Designing a nanobody against dihydroneopterin aldolase from Caballeronia fortuita

Target sequence: MDIVYIEGLTGETVVGIDKSELHDPQTVRMSLAIGVATLRACATDRIEDTINYAAVREAIHVLLASHGVQLLEALAERIAQMVIADFGAQWVRVVLAKPAKFDDVDAVGVVIERRRRGANRDLGWIGRGYVVG

Starting nanobody (VHH): QVQLQESGGGLVQAGGSLRLSCAASGNISSILGMGWYRQAPGKEREFVAGINNRNSKYADSVKGRFTISRDNAKNTVYLQMNSLKPEDTAVYYCAAYDERTFRVYWGQGTQVTVSS

Structure prediction before any mutation:
Amino acid sequence: MDIVYIEGLTGETVVGIDKSELHDPQTVRMSLAIGVATLRACATDRIEDTINYAAVREAIHVLLASHGVQLLEALAERIAQMVIADFGAQWVRVVLAKPAKFDDVDAVGVVIERRRRGANRDLGWIGRGYVVG
Amino acid sequence: QVQLQESGGGLVQAGGSLRLSCAASGNISSILGMGWYRQAPGKEREFVAGINNRNSKYADSVKGRFTISRDNAKNTVYLQMNSLKPEDTAVYYCAAYDERTFRVYWGQGTQVTVSS
Repeated sequence: MDIVYIEGLTGETVVGIDKSELHDPQTVRMSLAIGVATLRACATDRIEDTINYAAVREAIHVLLASHGVQLLEALAERIAQMVIADFGAQWVRVVLAKPAKFDDVDAVGVVIERRRRGANRDLGWIGRGYVVG
Repeated sequence: QVQLQESGGGLVQAGGSLRLSCAASGNISSILGMGWYRQAPGKEREFVAGINNRNSKYADSVKGRFTISRDNAKNTVYLQMNSLKPEDTAVYYCAAYDERTFRVYWGQGTQVTVSS
């Protein structure tokens, strides 16, 4: 599995459940690791044969402006699932952080990992015979 | 699938106004927000304005001049562009995120040209 990554992507979004967070955008910072079976661009030198970093960045900004979730966990989930759905990722790790509301904490964040469901169907269905789809 | 169709672009003098429309069609029940992006020649596509169920947001370069609004009955988002400047010249794209499928959709773009 080959990995493409984006480090330190920032954007503004409304996220959180605290009253001070409900209406005001916060800067979130994220890093993505995106797993594919084989990066064909290593041989072909063609943009269509890799994960287009610029397109992923653009899609994330659309998501940050238009999501309907409150929790960092749910937001990280949407980012992971979008990368799987739109960019054909087999695996993705999302590191997502925002400034903390506490004076003694700089930031709070989550790290999640997700795999494309078809690729892990046999493992995720307790021996019930999932087929990689 | 979701389809986004922009309209309202054109040629306008500096200081003028235009209103862009983005109509969404297809399986749109899970589109909670939409936004506008623009790409000038030789530049990266940049955020202009976005609107969802909770708020609207603007790039600093357009605050006070542009207004985003939505008509839920028509599944359409508008961008009212006032006090237009030559640096606003770009192709303007509509984009949306679908909460059900986790996919991002883009329109084909509409050209806005602001002459001096």

The site centered on two target helices, one spanning R57 to S66 and the other R78 to D86, along with the H67 to Q70 loop and a patch around E12 to V14. The binder's CDR3 contacted both helices, its framework lay against the first, and CDR2 reached the loop and the patch. Residues are numbered sequentially along each chain, with no antibody numbering scheme. All structures and binding outcomes here came from computation rather than experiment.

The first design combined F102S and V104L in CDR3. F102 had rested on target R78 and Q81, while V104 had touched target A59 and V62 and made a backbone hydrogen bond to D86. The pair was expected to reduce affinity sharply, and no reliable complex emerged. Either losing the ring or crowding the first helix could have been responsible.

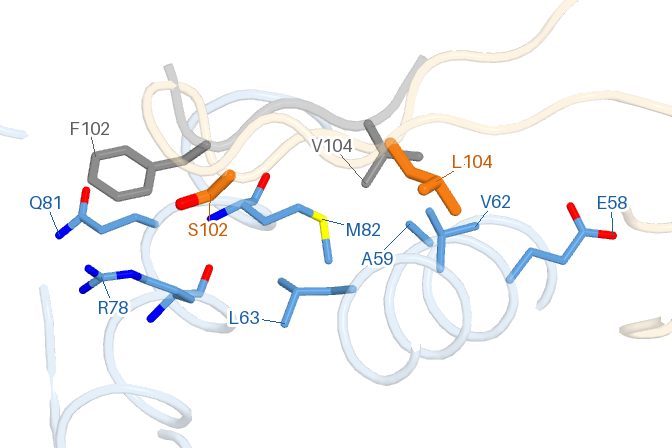
F102S and V104L overlaid on the earlier pose near target A59, V62, R78 and Q81, with old side chains gray, new ones orange and target residues blue. The close-ups each come from a single predicted structure, whose polar contacts are dashed; the description keeps to bonds found in a majority of the models.

Next came T101V, at a CDR3 position that only grazed target A85. This was expected to reduce affinity. Valine grazed A85 too, but binder E99 lost its hydrogen bond to the target G68 backbone. As valine is nearly threonine's shape, the missing hydroxyl may have mattered to the loop.

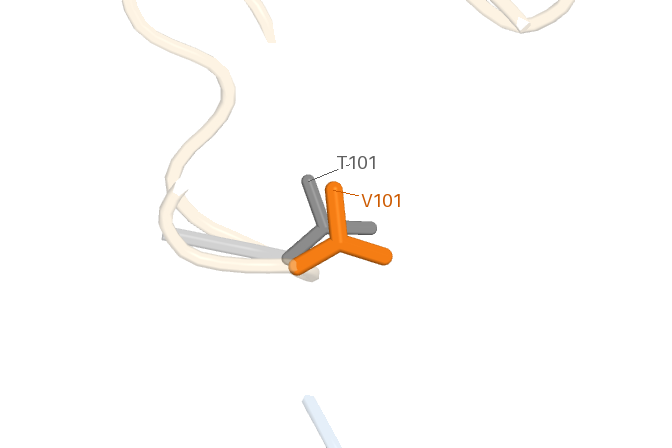
T101V, with no target residue close enough to be drawn.

Y97K and T101I were then made together. Y97, in CDR3, had lain against target L63 and R78, and T101 had been at the edge of A85. Predicted affinity fell steeply, with no dependable pose. Lysine would bring a positive charge beside R78, though the two changes could not be separated.

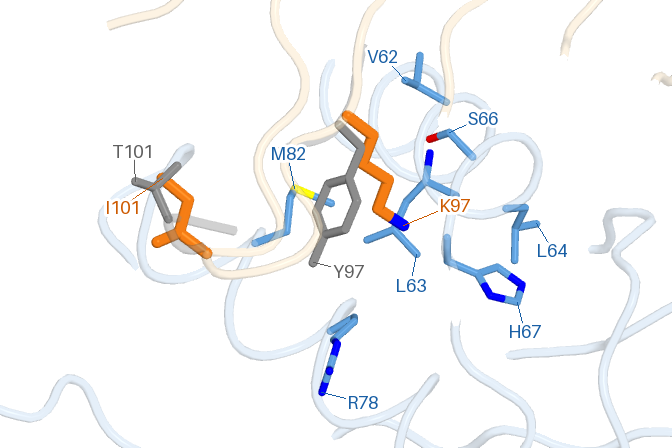
Y97K and T101I overlaid on the earlier pose, with target L63, S66, R78 and M82.

Y97M changed only the tyrosine between target L63 and R78. A large loss of affinity was expected, and the binder could not be placed with confidence. Methionine is uncharged and hydrophobic, so the position seemed to need more than that, perhaps a broad, rigid ring spanning the helices.

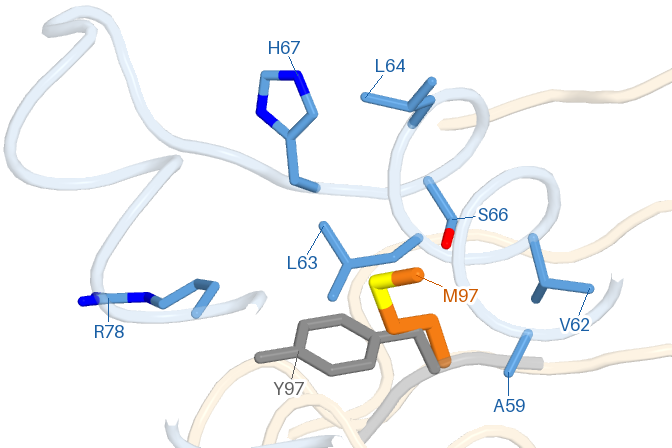
Y97M overlaid on the earlier pose, with target V62, L63, S66 and R78.

A96P replaced a CDR3 alanine in faint contact with target V62. The change was expected to reduce affinity. Proline kept that faint contact, while binder R54 lost its hydrogen bond to the target V69 backbone. Proline's constrained backbone may have shifted how the binder sat.

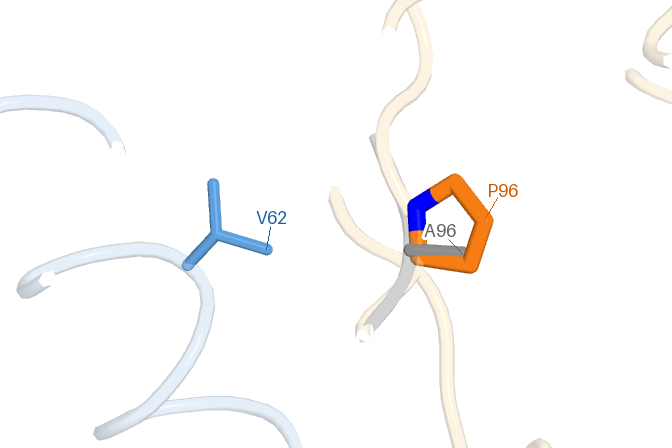
A96P beside target V62.

With Y97R, arginine took the place of the ring on target L63 and R78. Affinity was expected to drop greatly, and the complex became uncertain. The ring's packing was presumably lost, with repulsion from R78 a possible further cost.

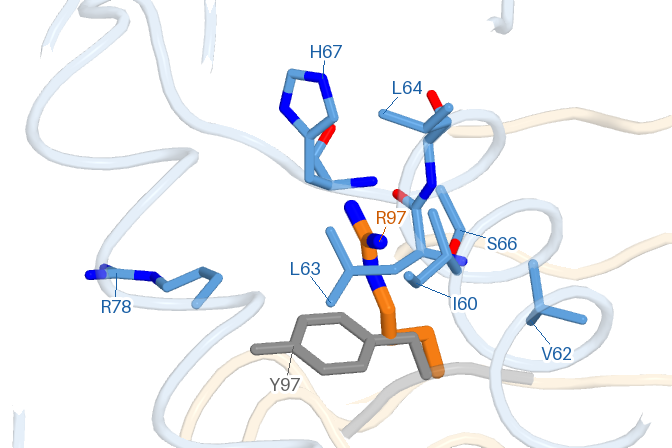
Y97R overlaid on the earlier pose, with target L63, S66, H67 and R78.

V104R altered the valine seated on target A59 and V62. It was expected to reduce affinity severely and gave no trustworthy pose. A long, charged side chain probably could not fit this small nonpolar spot.

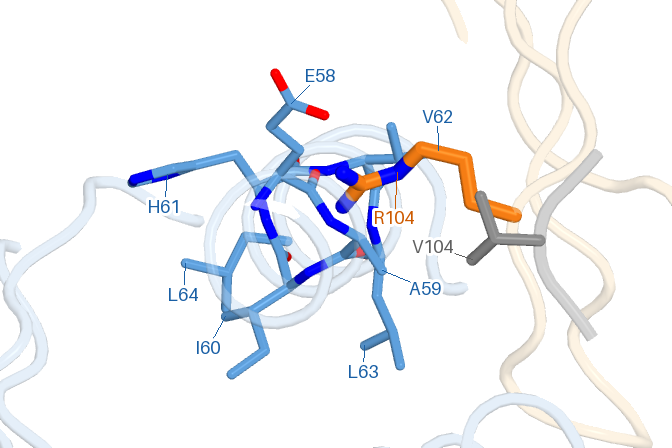
V104R overlaid on the earlier pose, with target E58, A59, V62 and L63.

The following design paired Y97H with E99Y. Y97 had contacted target L63 and R78, and E99, also in CDR3, had formed a salt bridge with R78 and a hydrogen bond to the G68 backbone. The expected result was much weaker binding, with no convincing complex. A smaller ring and a missing negative charge were both plausible causes.

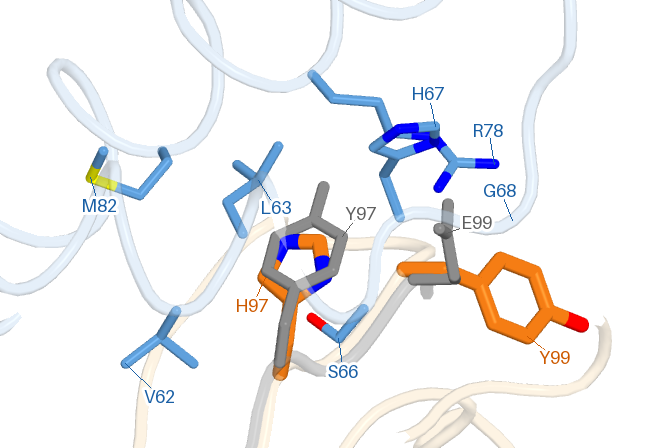
Y97H and E99Y with target L63, G68 and R78.

E99L changed only the glutamate linked to target R78 and G68. This was expected to reduce affinity heavily, and the binder's placement was unresolved. Leucine can form neither side-chain interaction, which suggested that R78 needed an acidic partner.

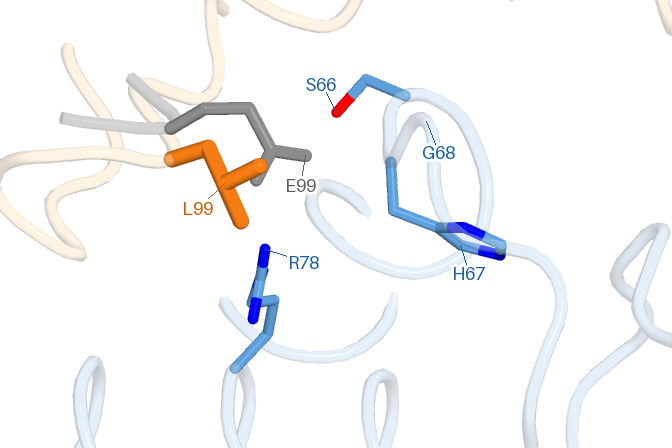
E99L overlaid on the earlier pose, with target H67, G68 and R78.

In CDR2, K57I replaced a lysine that had hydrogen-bonded to the target E12 backbone. The change was expected to enhance affinity, and this design displaced the starting one as the running best. Isoleucine settled against target T13, V14 and P25, and binder Y97 gained a hydrogen bond to the R78 backbone. Covering this largely nonpolar patch was probably worth more than the lysine's hydrogen bond.

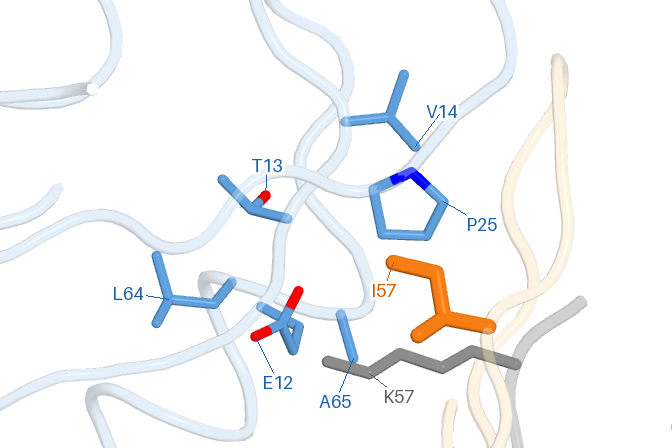
K57I with target E12, T13, V14 and P25.

On that background, F102Y added a hydroxyl to the ring lying on target R78 and Q81. Expected affinity was essentially unchanged, and the change was set aside. Tyrosine stayed on Q81 but no longer packed against R78, and its hydroxyl brought no evident benefit.

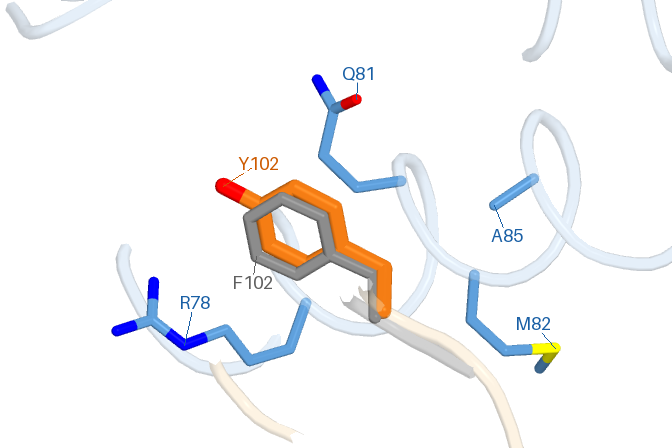
F102Y with target R78, Q81, M82 and A85.

L32T changed a CDR1 leucine that had only brushed target S66 and G68. It was expected to enhance affinity and joined K57I in the running best. Threonine hydrogen-bonded to the S66 backbone, neighboring binder G33 formed a backbone-to-backbone bond with S66, and Y97 also came to rest on it. Binder Y97 gave up its R78 hydrogen bond and its contact with target M82, and E99 lost its bond to G68. A small polar residue apparently let CDR1 fasten onto the helix end, outweighing those losses.

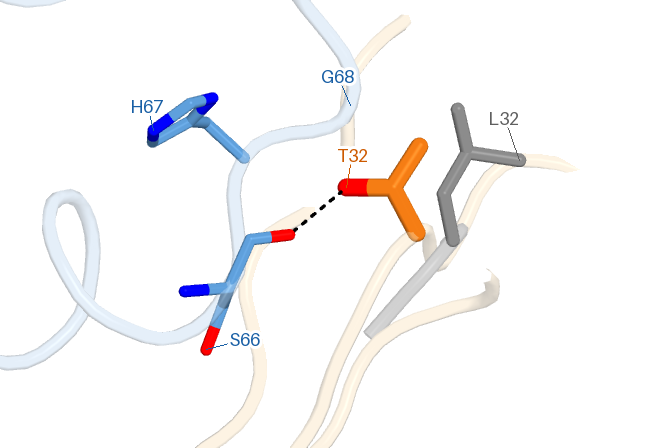
L32T with target S66, H67 and G68.

T101I was then made alone, at the threonine skimming target A85. Reduced affinity was expected. Isoleucine skimmed A85 in the same way, so the contacts did not explain the result. Like valine, it lacked the hydroxyl while offering no real packing.

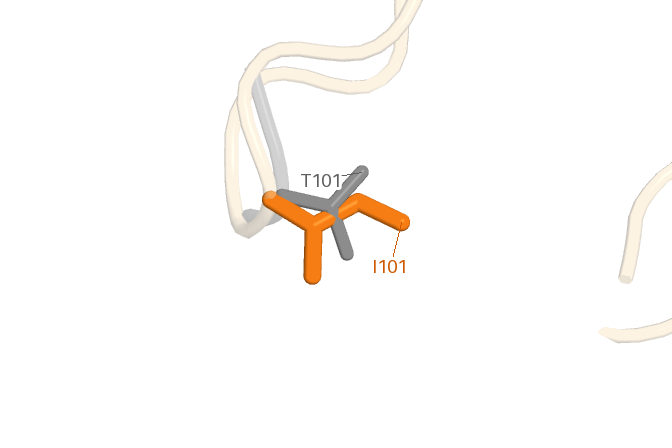
T101I, with no target residue near enough to be shown.

Y97R was applied to the current running best, whose tyrosine touched target L63, S66, H67 and R78. It was expected to reduce affinity drastically, again without a credible pose. The gains in CDR1 and CDR2 apparently could not make up for this ring.

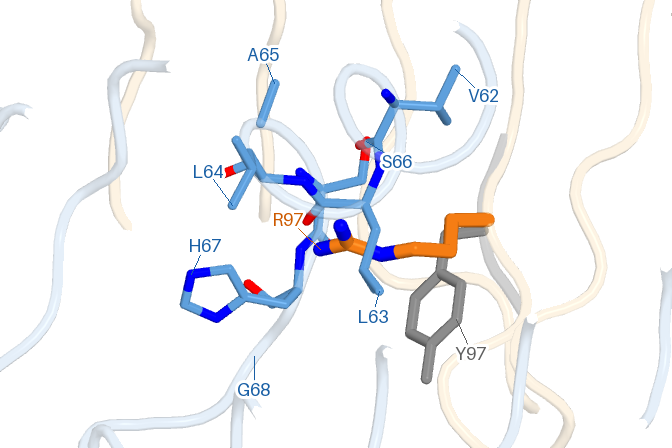
Y97R overlaid on the earlier pose, with target L63, S66 and H67.

Another design combined E99D and F102Y. E99 had held the salt bridge to target R78, and F102 had lain on R78 and Q81. Together they were expected to enhance affinity, and both entered the running best. Aspartate kept the salt bridge and tyrosine kept the ring's contacts, while binder N52 stopped packing on target S66. The shorter acid may have suited R78 better, since F102Y alone had been neutral. That was on an earlier background, however, and E99D was never tried alone, so the credit stayed with the pair.

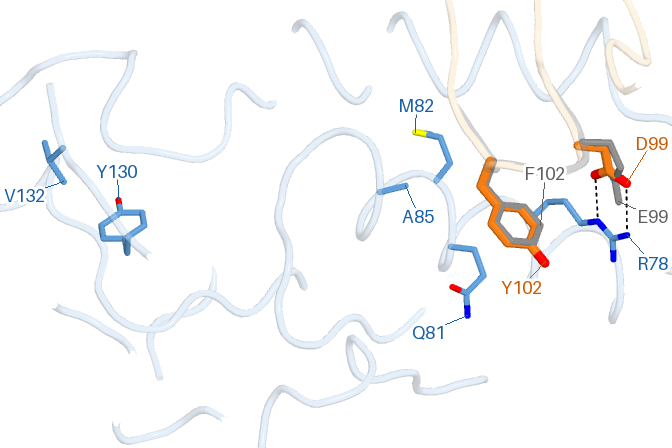
E99D and F102Y with target R78, Q81, M82 and A85.

V104A trimmed the valine that sat on target A59 and V62 and bonded through its backbone to D86. This was expected to reduce affinity. Alanine still touched A59 and V62, but the D86 bond disappeared, as did the packing of binder Y97 on S66 and R103 on A85. Binder Y97 and Y102 picked up target M82, and N55 gained a hydrogen bond to the L22 backbone. The smaller side chain likely underfilled the spot and let CDR3 shift.

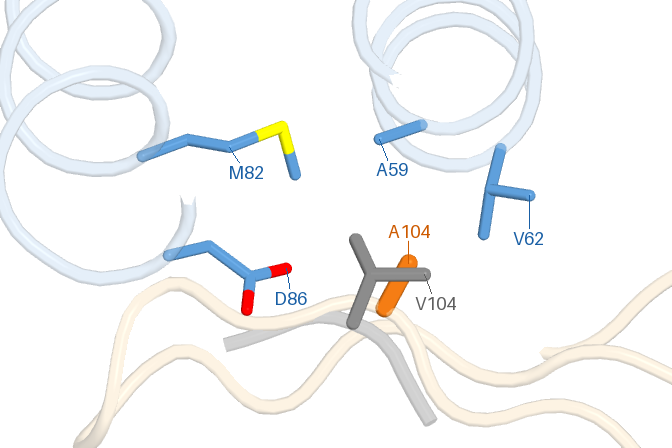
V104A with target A59, V62, M82 and D86.

The best design overall carried L32T, K57I, E99D and F102Y. Its interface was confidently modelled, and it was expected to enhance affinity greatly over the starting nanobody.

Final sequence: QVQLQESGGGLVQAGGSLRLSCAASGNISSITGMGWYRQAPGKEREFVAGINNRNSIYADSVKGRFTISRDNAKNTVYLQMNSLKPEDTAVYYCAAYDDRTYRVYWGQGTQVTVSS

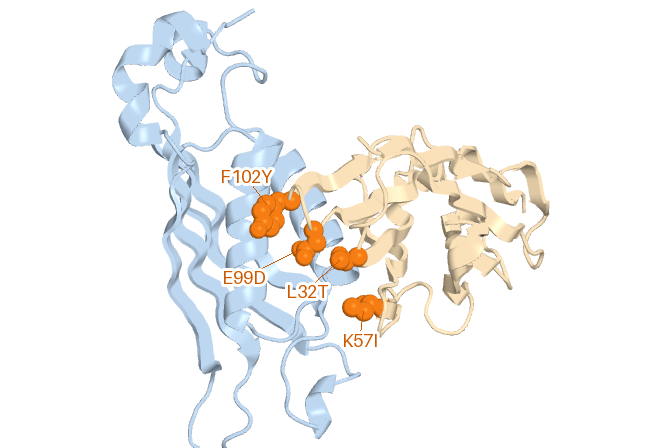
The final complex, with the target pale blue, the binder pale orange and the side chains that differ from the start as orange spheres.

The predictions favored a binder anchored across both helices by CDR3: tyrosine at 97 against target L63, S66 and R78, an acid at 99 paired with R78, and valine at 104 on A59 and V62. An aromatic ring at 102 suited R78 and Q81, although its removal was never tested alone. Beyond that core, they favored small, polar threonine at 32 for the target S66 backbone and hydrophobic isoleucine at 57 for T13, V14 and P25. Untested supporting contacts included binder R45 and R103 in salt bridges with target E58 and D86, binder Y37 and W106 on V62, and binder N52 and R54 bonding to the H67 to V69 backbone. The predictions argued against replacing Y97 with a flexible or basic residue, removing the charge at 99, shrinking V104 or making it long and charged, putting proline at 96, and exchanging T101 for valine or isoleucine.